Interviewer: The target is a bacterial protein containing a pyruvate/ketoisovalerate oxidoreductase catalytic domain, with this sequence: MPVTNVLLAGVGGQGVVLASELLALAAIAAGHDAKQGEFHGVAQRGGSVFSHVRFGDRVFSPTTRQGEVHFLLALEKLEALRYAHFVRAGGDILVNDHEIEPIRTMDERPYPKDAVAFLKNKGFAVKVLKATELAVELGNHRAANAVMLGALAEQLEIPGAVWVNVLNSRIPERLLELNRKAFEIGRKKGH

The starting minibinder, 63 residues long, is: GYYHPGYNREFTKEFIESVLEAIKEVNPEVYKKLKKKYKKYIKKPDEALLEFNDEVFYEWLKQ

In silico complex, binder last:
């Protein structure tokens, strides 16, 4: 089984690290080798956060080379732009239709105003979800990462029962029903 | 197996070095520009990570 390379990106507080942990654990539970690399800048709260998750028969390093990412899962639109250069040509980008004011202004440098259109024009397969809105409708905006993870799960060959078991093992009991519903909505939207 | 070292300064350093190496293969002029800042990035990689990512992103947008 060849290695699948996933990059998860967002802003501090969006649950990027938890989503990447759930993915890595699901890959392990499905019988794969998996490695996870976690990356933060100095300004962790409100700043860029990203993680690499790699899984397959044998994984030697947690870090994916530039241009070799199969799936970018972005919880915030500017972060999708920021890390798209890691994605292989024609690779998949799943992006939450959500913008968070960056700690560092981009007004001083030119960048695309319509992130999704730019990424599609670059040749990426872009799927946009209103994951934050869906999570709010379920009762808590913090479940947006579970929505996005569900959409990613639809693109992967990891059995649904494995995902359910992993969520049950890592999500606190009081939040489990919310996150399971968010995940399942994400799977439907990722179809 | 599962391997999750958590936050790791050495992996952040490896990430920066990996990105620079990939850029060297594709765009030597951008590599030379970013390499001049290499000491800054590598000395305190976790403090420089956001600036490094912004510089790489900005250079990618120009292409």
């Amino acid at each position: 089984m060849p290695v699948t390379n996933v990059l998860l990106a967002g802003v501090g507080g969006q649950g990027v690290v938890l989503a990447s942990e759930l993915l890595a654990l699901a890959a392990i539970a499905a019988g794969h080798d998996a490695k996870q690399g976690e990356f933060h800048g100095v300004a962790q709260r409100g700043g860029s956060v990203f993680s690499h998750v790699r899984f397959g028969d044998r994984v030697f390093s947690p870090t994916t080379r530039q241009g070799e990412v199969h799936f970018l899962l972005a919880l915030e639109k500017l972060e999708a732009l920021r890390y798209a250069h890691f994605v292989r040509a024609g690779g998949d980008i799943l992006v939450n239709d959500h913008e968070i004011e960056p700690i560092r202004t981009m007004d001083e440098r030119p960048y695309p105003k319509d992130a999704v259109a730019f990424l599609k024009n670059k040749g990426f397969a872009v799927k946009v979800l209103k994951a934050t809105e869906l999570a709010v409708e379920l009762g808590n905006h913090r479940a947006a990462n579970a929505v996005m993870l569900g959409a990613l799960a639809e693109q992967l060959e990891i059995p649904g029962a494995v995902w359910v078991n992993v969520l049950n093992s890592r999500i606190p009991e009081r939040l489990l029903e919310l996150n399971r519903k968010a995940f399942e909505i994400g799977r439907k939207k990722g179809h | 197996g599962y391997y999750h070292p958590g936050y790791n300064r050495e992996f952040t350093k490896e990430f920066i070095e990996s990105v620079l190496e990939a850029i060297k293969e594709v765009n030597p002029e951008v590599y030379k520009k970013l390499k001049k800042k290499y000491k800054k990035y590598i000395k305190k990689p976790d403090e420089a990570l956001l600036e490094f990512n912004d510089e790489v992103f900005y250079e990618w947008l120009k292409q």

Where do they meet?

Designer: The binder's opening loop pairs with the target strand at Ala34 and Gln36. Its first helix lies against target Phe39, Phe50 and Phe86, while its third runs past Arg82, His85, Arg109 and Phe118. All structures and binding changes here are computed predictions, not observations. Each step is compared with the reference, the best design so far.

Interviewer: Does the binder mutation Leu61Pro favour binding or disfavour it?

Designer: It strongly disfavours it, the model predicts. Leu61, late in the third helix, rests on target Pro112 and Phe118, and with proline no reliable pose emerges. Proline probably disrupts the helix while also removing a hydrophobic contact.

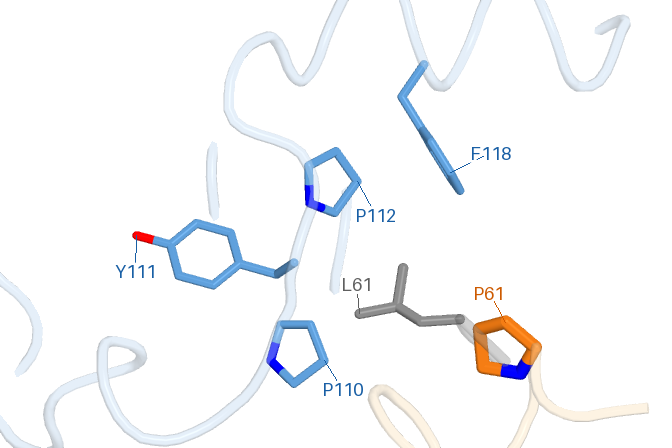
Leu61Pro overlaid on the earlier pose near Pro112 and Phe118, with the old side chain gray, the new one orange and target residues blue. Only one of the repeated predictions is pictured each time, with dashes for its possible hydrogen bonds; only those that persist from model to model count as bonds in the text.

Interviewer: Is Gly1Ile+Asp54Tyr a gain or a loss?

Designer: A predicted loss. Gly1 makes a backbone hydrogen bond with target Ala34, and Asp54, in the third helix, forms a salt bridge with target Arg82. The variant cannot be placed with confidence. Losing the charge pair is a plausible cause, but the two mutations cannot be separated.

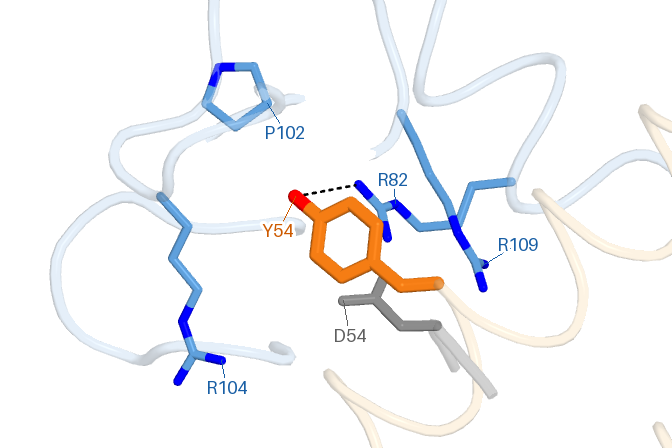
Asp54Tyr with target Arg82, Arg104 and Arg109.

Interviewer: In which direction does Leu50Asp push binding?

Designer: Upward, by prediction. This third-helix leucine touches target Ser48, whereas aspartate forms a salt bridge with target Arg104, so an acid seems to suit this basic neighbourhood. Binder Tyr3 and Phe11 also gain packing, although Asp46 loses a backbone hydrogen bond to target Val42. This becomes the reference.

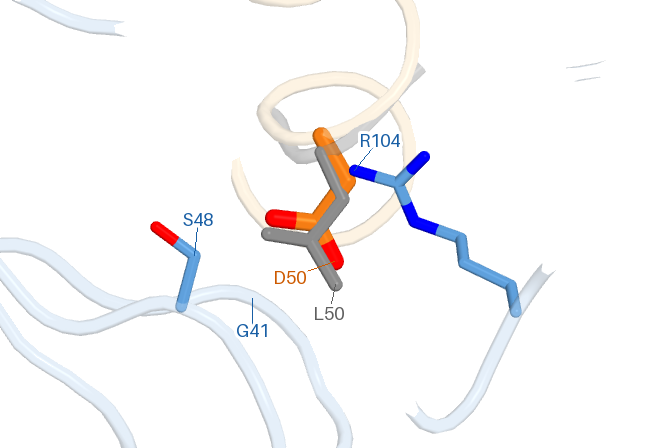
Leu50Asp with target Ser48 and Arg104.

Interviewer: Verdict on Ala22Tyr?

Designer: Neutral in the model. Ala22, in the first helix, only grazes target Gln66. Tyrosine lies against it, but binder Glu25 loses its salt bridge to target Arg65. The two effects may cancel, and alanine stays.

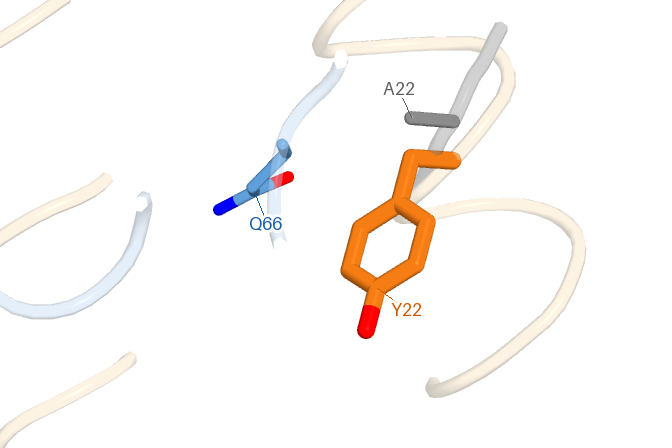
Ala22Tyr beside target Gln66.

Interviewer: Does Leu49Phe favour binding?

Designer: It is predicted to disfavour it sharply. Leu49, on the third helix, nestles against target Phe39, His40 and Phe50, and phenylalanine leaves no dependable pose. Both are hydrophobic, so I suspect the larger, rigid ring does not fit.

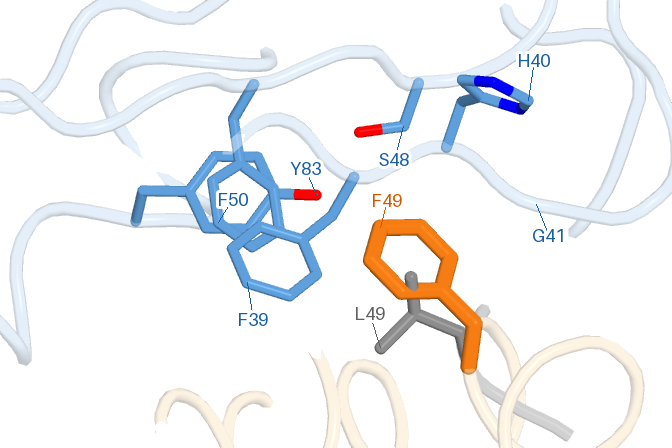
Leu49Phe among target Phe39, His40 and Phe50.

Interviewer: Gain or loss for Phe15Met+Tyr58Leu?

Designer: A large computed loss. Phe15, in the first helix, sits against target Phe39, Phe50 and Phe86. Tyr58, in the third, contacts target Met106 and Arg109 and hydrogen-bonds to the latter's backbone. With both rings replaced, the binding arrangement becomes uncertain, and this step cannot say which matters more.

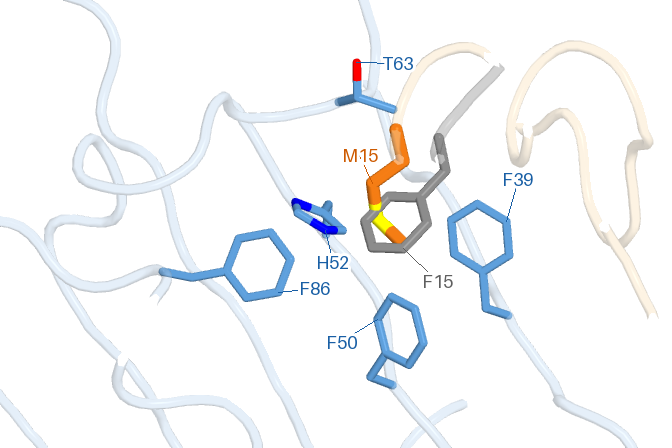
Phe15Met with target Phe39, Phe50 and Phe86.

Interviewer: Which way does Asp46Tyr push binding?

Designer: Upward, the model says. Either residue at this third-helix position only brushes target Gly41 and Val42, so direct contact does not explain it. Binder Tyr7, however, gains hydrogen bonds to the backbone of target His40 and Gly41, suggesting an indirect benefit. The mutation joins the reference.

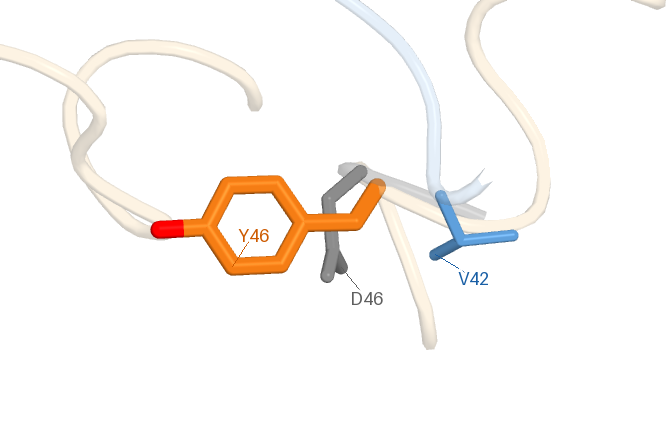
Asp46Tyr near target Val42.

Interviewer: Your verdict on His4Tyr?

Designer: Heavily detrimental, as predicted on this reference. In the opening loop, tyrosine keeps histidine's packing on target Gln36 and its hydrogen bond to Glu38. Elsewhere, binder Tyr46 gains contacts, but Tyr7 loses both new hydrogen bonds and Tyr2 leaves target Leu25. The bigger ring may shift the loop in these surroundings.

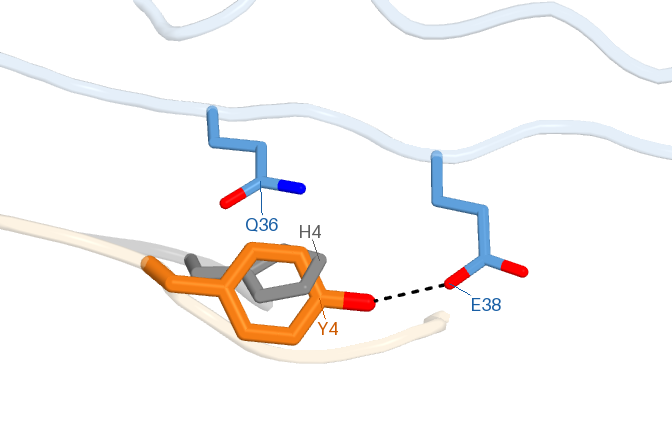
His4Tyr with target Gln36 and Glu38.

Interviewer: Does Asp54His+Phe57Asp favour or disfavour binding?

Designer: It greatly disfavours predicted binding, and no convincing pose remains. Binder Asp54 gives up the acid that pairs with target Arg82, while Phe57, on the same helix, gives up the ring lying on Leu81, Arg82 and Tyr111. A charge in that largely hydrophobic spot is probably costly, though either mutation could be responsible.

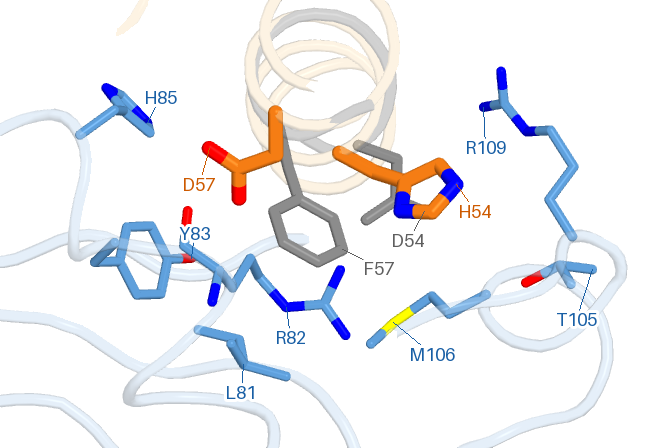
Asp54His+Phe57Asp overlaid on the earlier pose near target Leu81, Arg82 and Arg109.

Interviewer: Is Tyr58Leu alone a gain or a loss?

Designer: A large predicted loss. Tyrosine lies along target Arg109, which leucine scarcely reaches. Binder His4 and Tyr7 also lose hydrogen bonds, despite added packing by Tyr46. This mutation could therefore explain the earlier loss with Phe15Met, leaving methionine's own effect unknown.

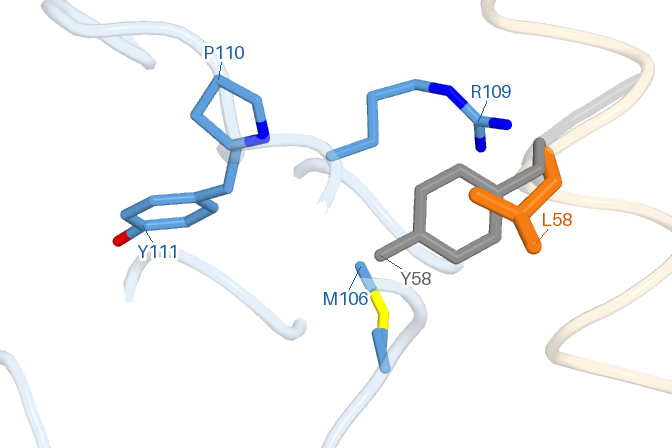
Tyr58Leu with target Met106, Arg109 and Pro110.

Interviewer: In which direction does Glu25Arg push binding?

Designer: Steeply downward in the prediction. A salt bridge from the first helix to target Arg65 gives way to two neighbouring positive charges. Other contacts shuffle, with binder Tyr2, Tyr3 and Tyr7 each losing ground. Since Ala22Tyr loses the same bridge at no net cost, repulsion probably adds to the damage.

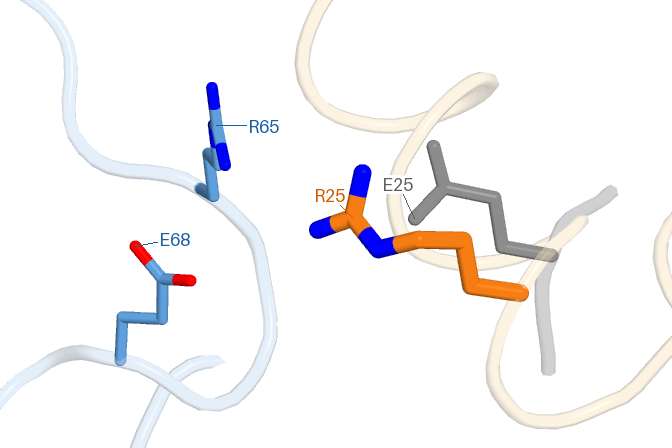
Glu25Arg near target Arg65 and Glu68.

Interviewer: Verdict on Phe11Leu?

Designer: Beneficial, according to the model. This first-helix phenylalanine touches target Gly37, Phe39, Pro62 and Thr63, while leucine keeps just Phe39 and Pro62. The contacts do not explain the gain, though a smaller hydrophobic residue may settle more easily. Leucine is carried forward.

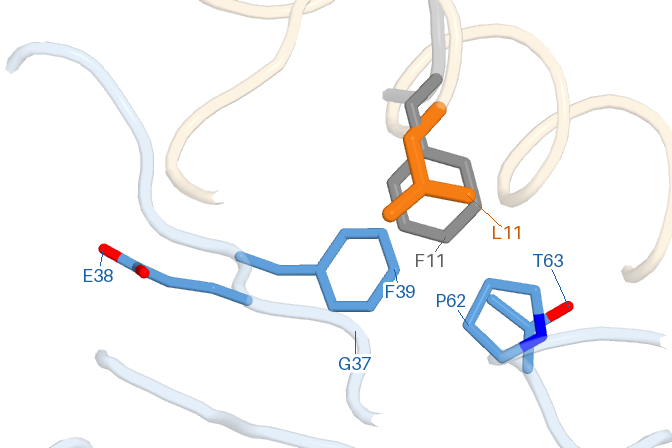
Phe11Leu with target Gly37, Phe39, Pro62 and Thr63.

Interviewer: Does Tyr58Gln favour binding or disfavour it?

Designer: Neither, the prediction suggests. Glutamine gives up target Met106 but stays against Arg109 and hydrogen-bonds to the backbone of Pro110. Binder Asp54 also gains a salt bridge to Arg109. Reach and polarity, which glutamine offers and leucine lacks, may matter more than a ring. The reference keeps tyrosine.

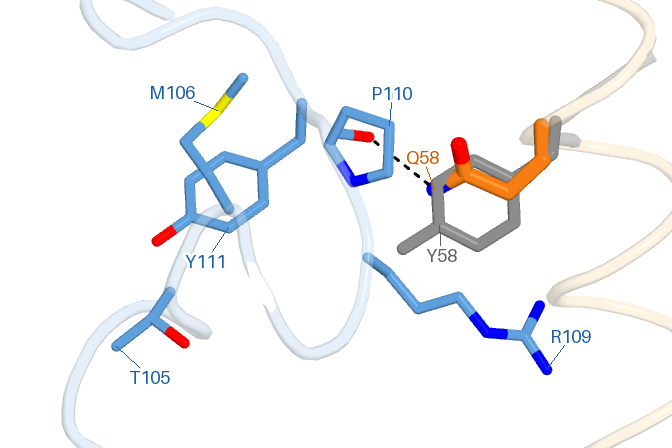
Tyr58Gln with target Met106, Arg109 and Pro110.

Interviewer: Is His4Tyr+Phe15Leu a gain or a loss?

Designer: A predicted gain, and both enter the reference. Tyr4 retains histidine's contacts with target Glu21, Gln36 and Glu38 and adds packing on Glu38. Leu15 meets the same three target phenylalanines as Phe15, and binder Ala22 now rests on Gln66. His4Tyr fares badly earlier, so context seems to matter. The smaller residues at binder positions 11 and 15 may accommodate it, but neither mutation in this pair can take sole credit.

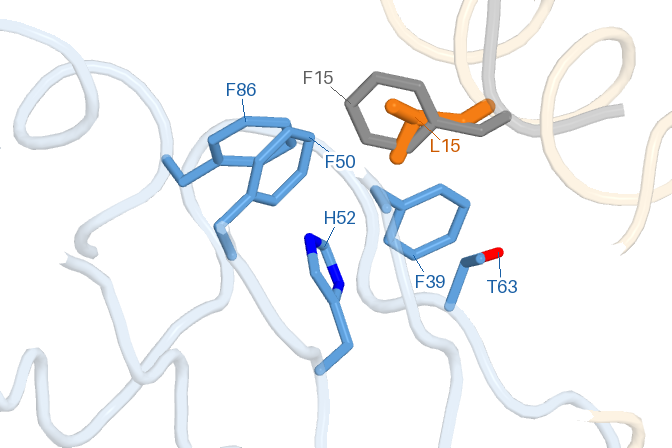
Phe15Leu with target Phe39, Phe50 and Phe86.

Interviewer: Which way does Val26Thr+Ala48Val push binding?

Designer: Upward, as computed, so both are kept. Position 26 is in the first helix and 48 in the third, and neither holds a lasting target contact before or after. Binder Asp54, Phe57 and Tyr58 all gain packing on target Met106. The helices may sit a little differently, but the cause, and each mutation's share, remain unclear.

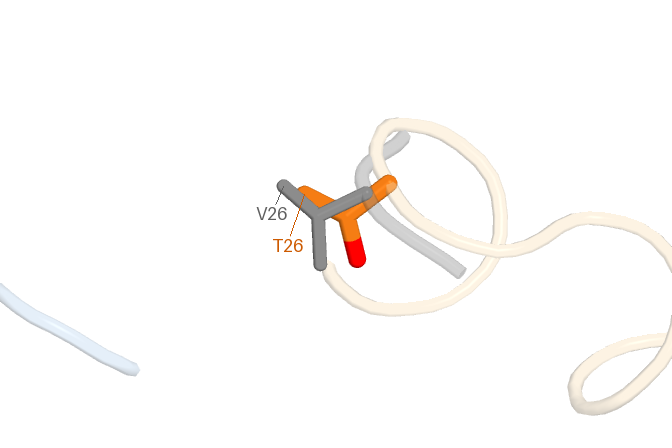
Val26Thr, with no target residue near enough to be drawn.

Interviewer: Which design is best overall?

Designer: That last one, carrying His4Tyr+Phe11Leu+Phe15Leu+Val26Thr+Asp46Tyr+Ala48Val+Leu50Asp. It has a confidently modelled interface and is predicted to bind far better than the start. Its sequence is: GYYYPGYNRELTKELIESVLEAIKETNPEVYKKLKKKYKKYIKKPYEVLDEFNDEVFYEWLKQ

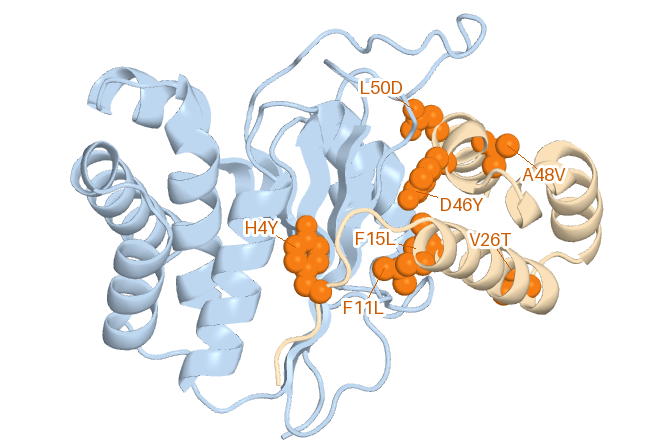
The final complex, with the target pale blue, the binder pale orange and side chains that differ from the start as orange spheres.

Interviewer: What does this target want from a binder?

Designer: The predictions favour an opening loop that pairs with target Ala34 and Gln36, with binder Tyr7 bonding to the backbone of His40 and Gly41. Around target Phe39 and Phe50, they favour moderately sized hydrophobic residues, with leucine at binder positions 11, 15 and 49.

Along the third helix, the model keeps Phe57 against target Leu81 and Tyr111, and Leu61 against Pro112 and Phe118. The untested Trp60 also packs broadly around target His85 and Phe118. Position 58 suits tyrosine or glutamine, both able to reach target Arg109.

The target's arginines call for acids: binder Glu25 for Arg65, Asp50 and Asp54 around Arg82 and Arg104, and Glu55 for Arg109. The predictions argue against arginine at 25, phenylalanine at 49, leucine at 58 and proline at 61, and, less certainly, against replacing Asp54 or putting a charge at 57. Tyr4 is favoured only in the later design, alongside Leu11 and Leu15.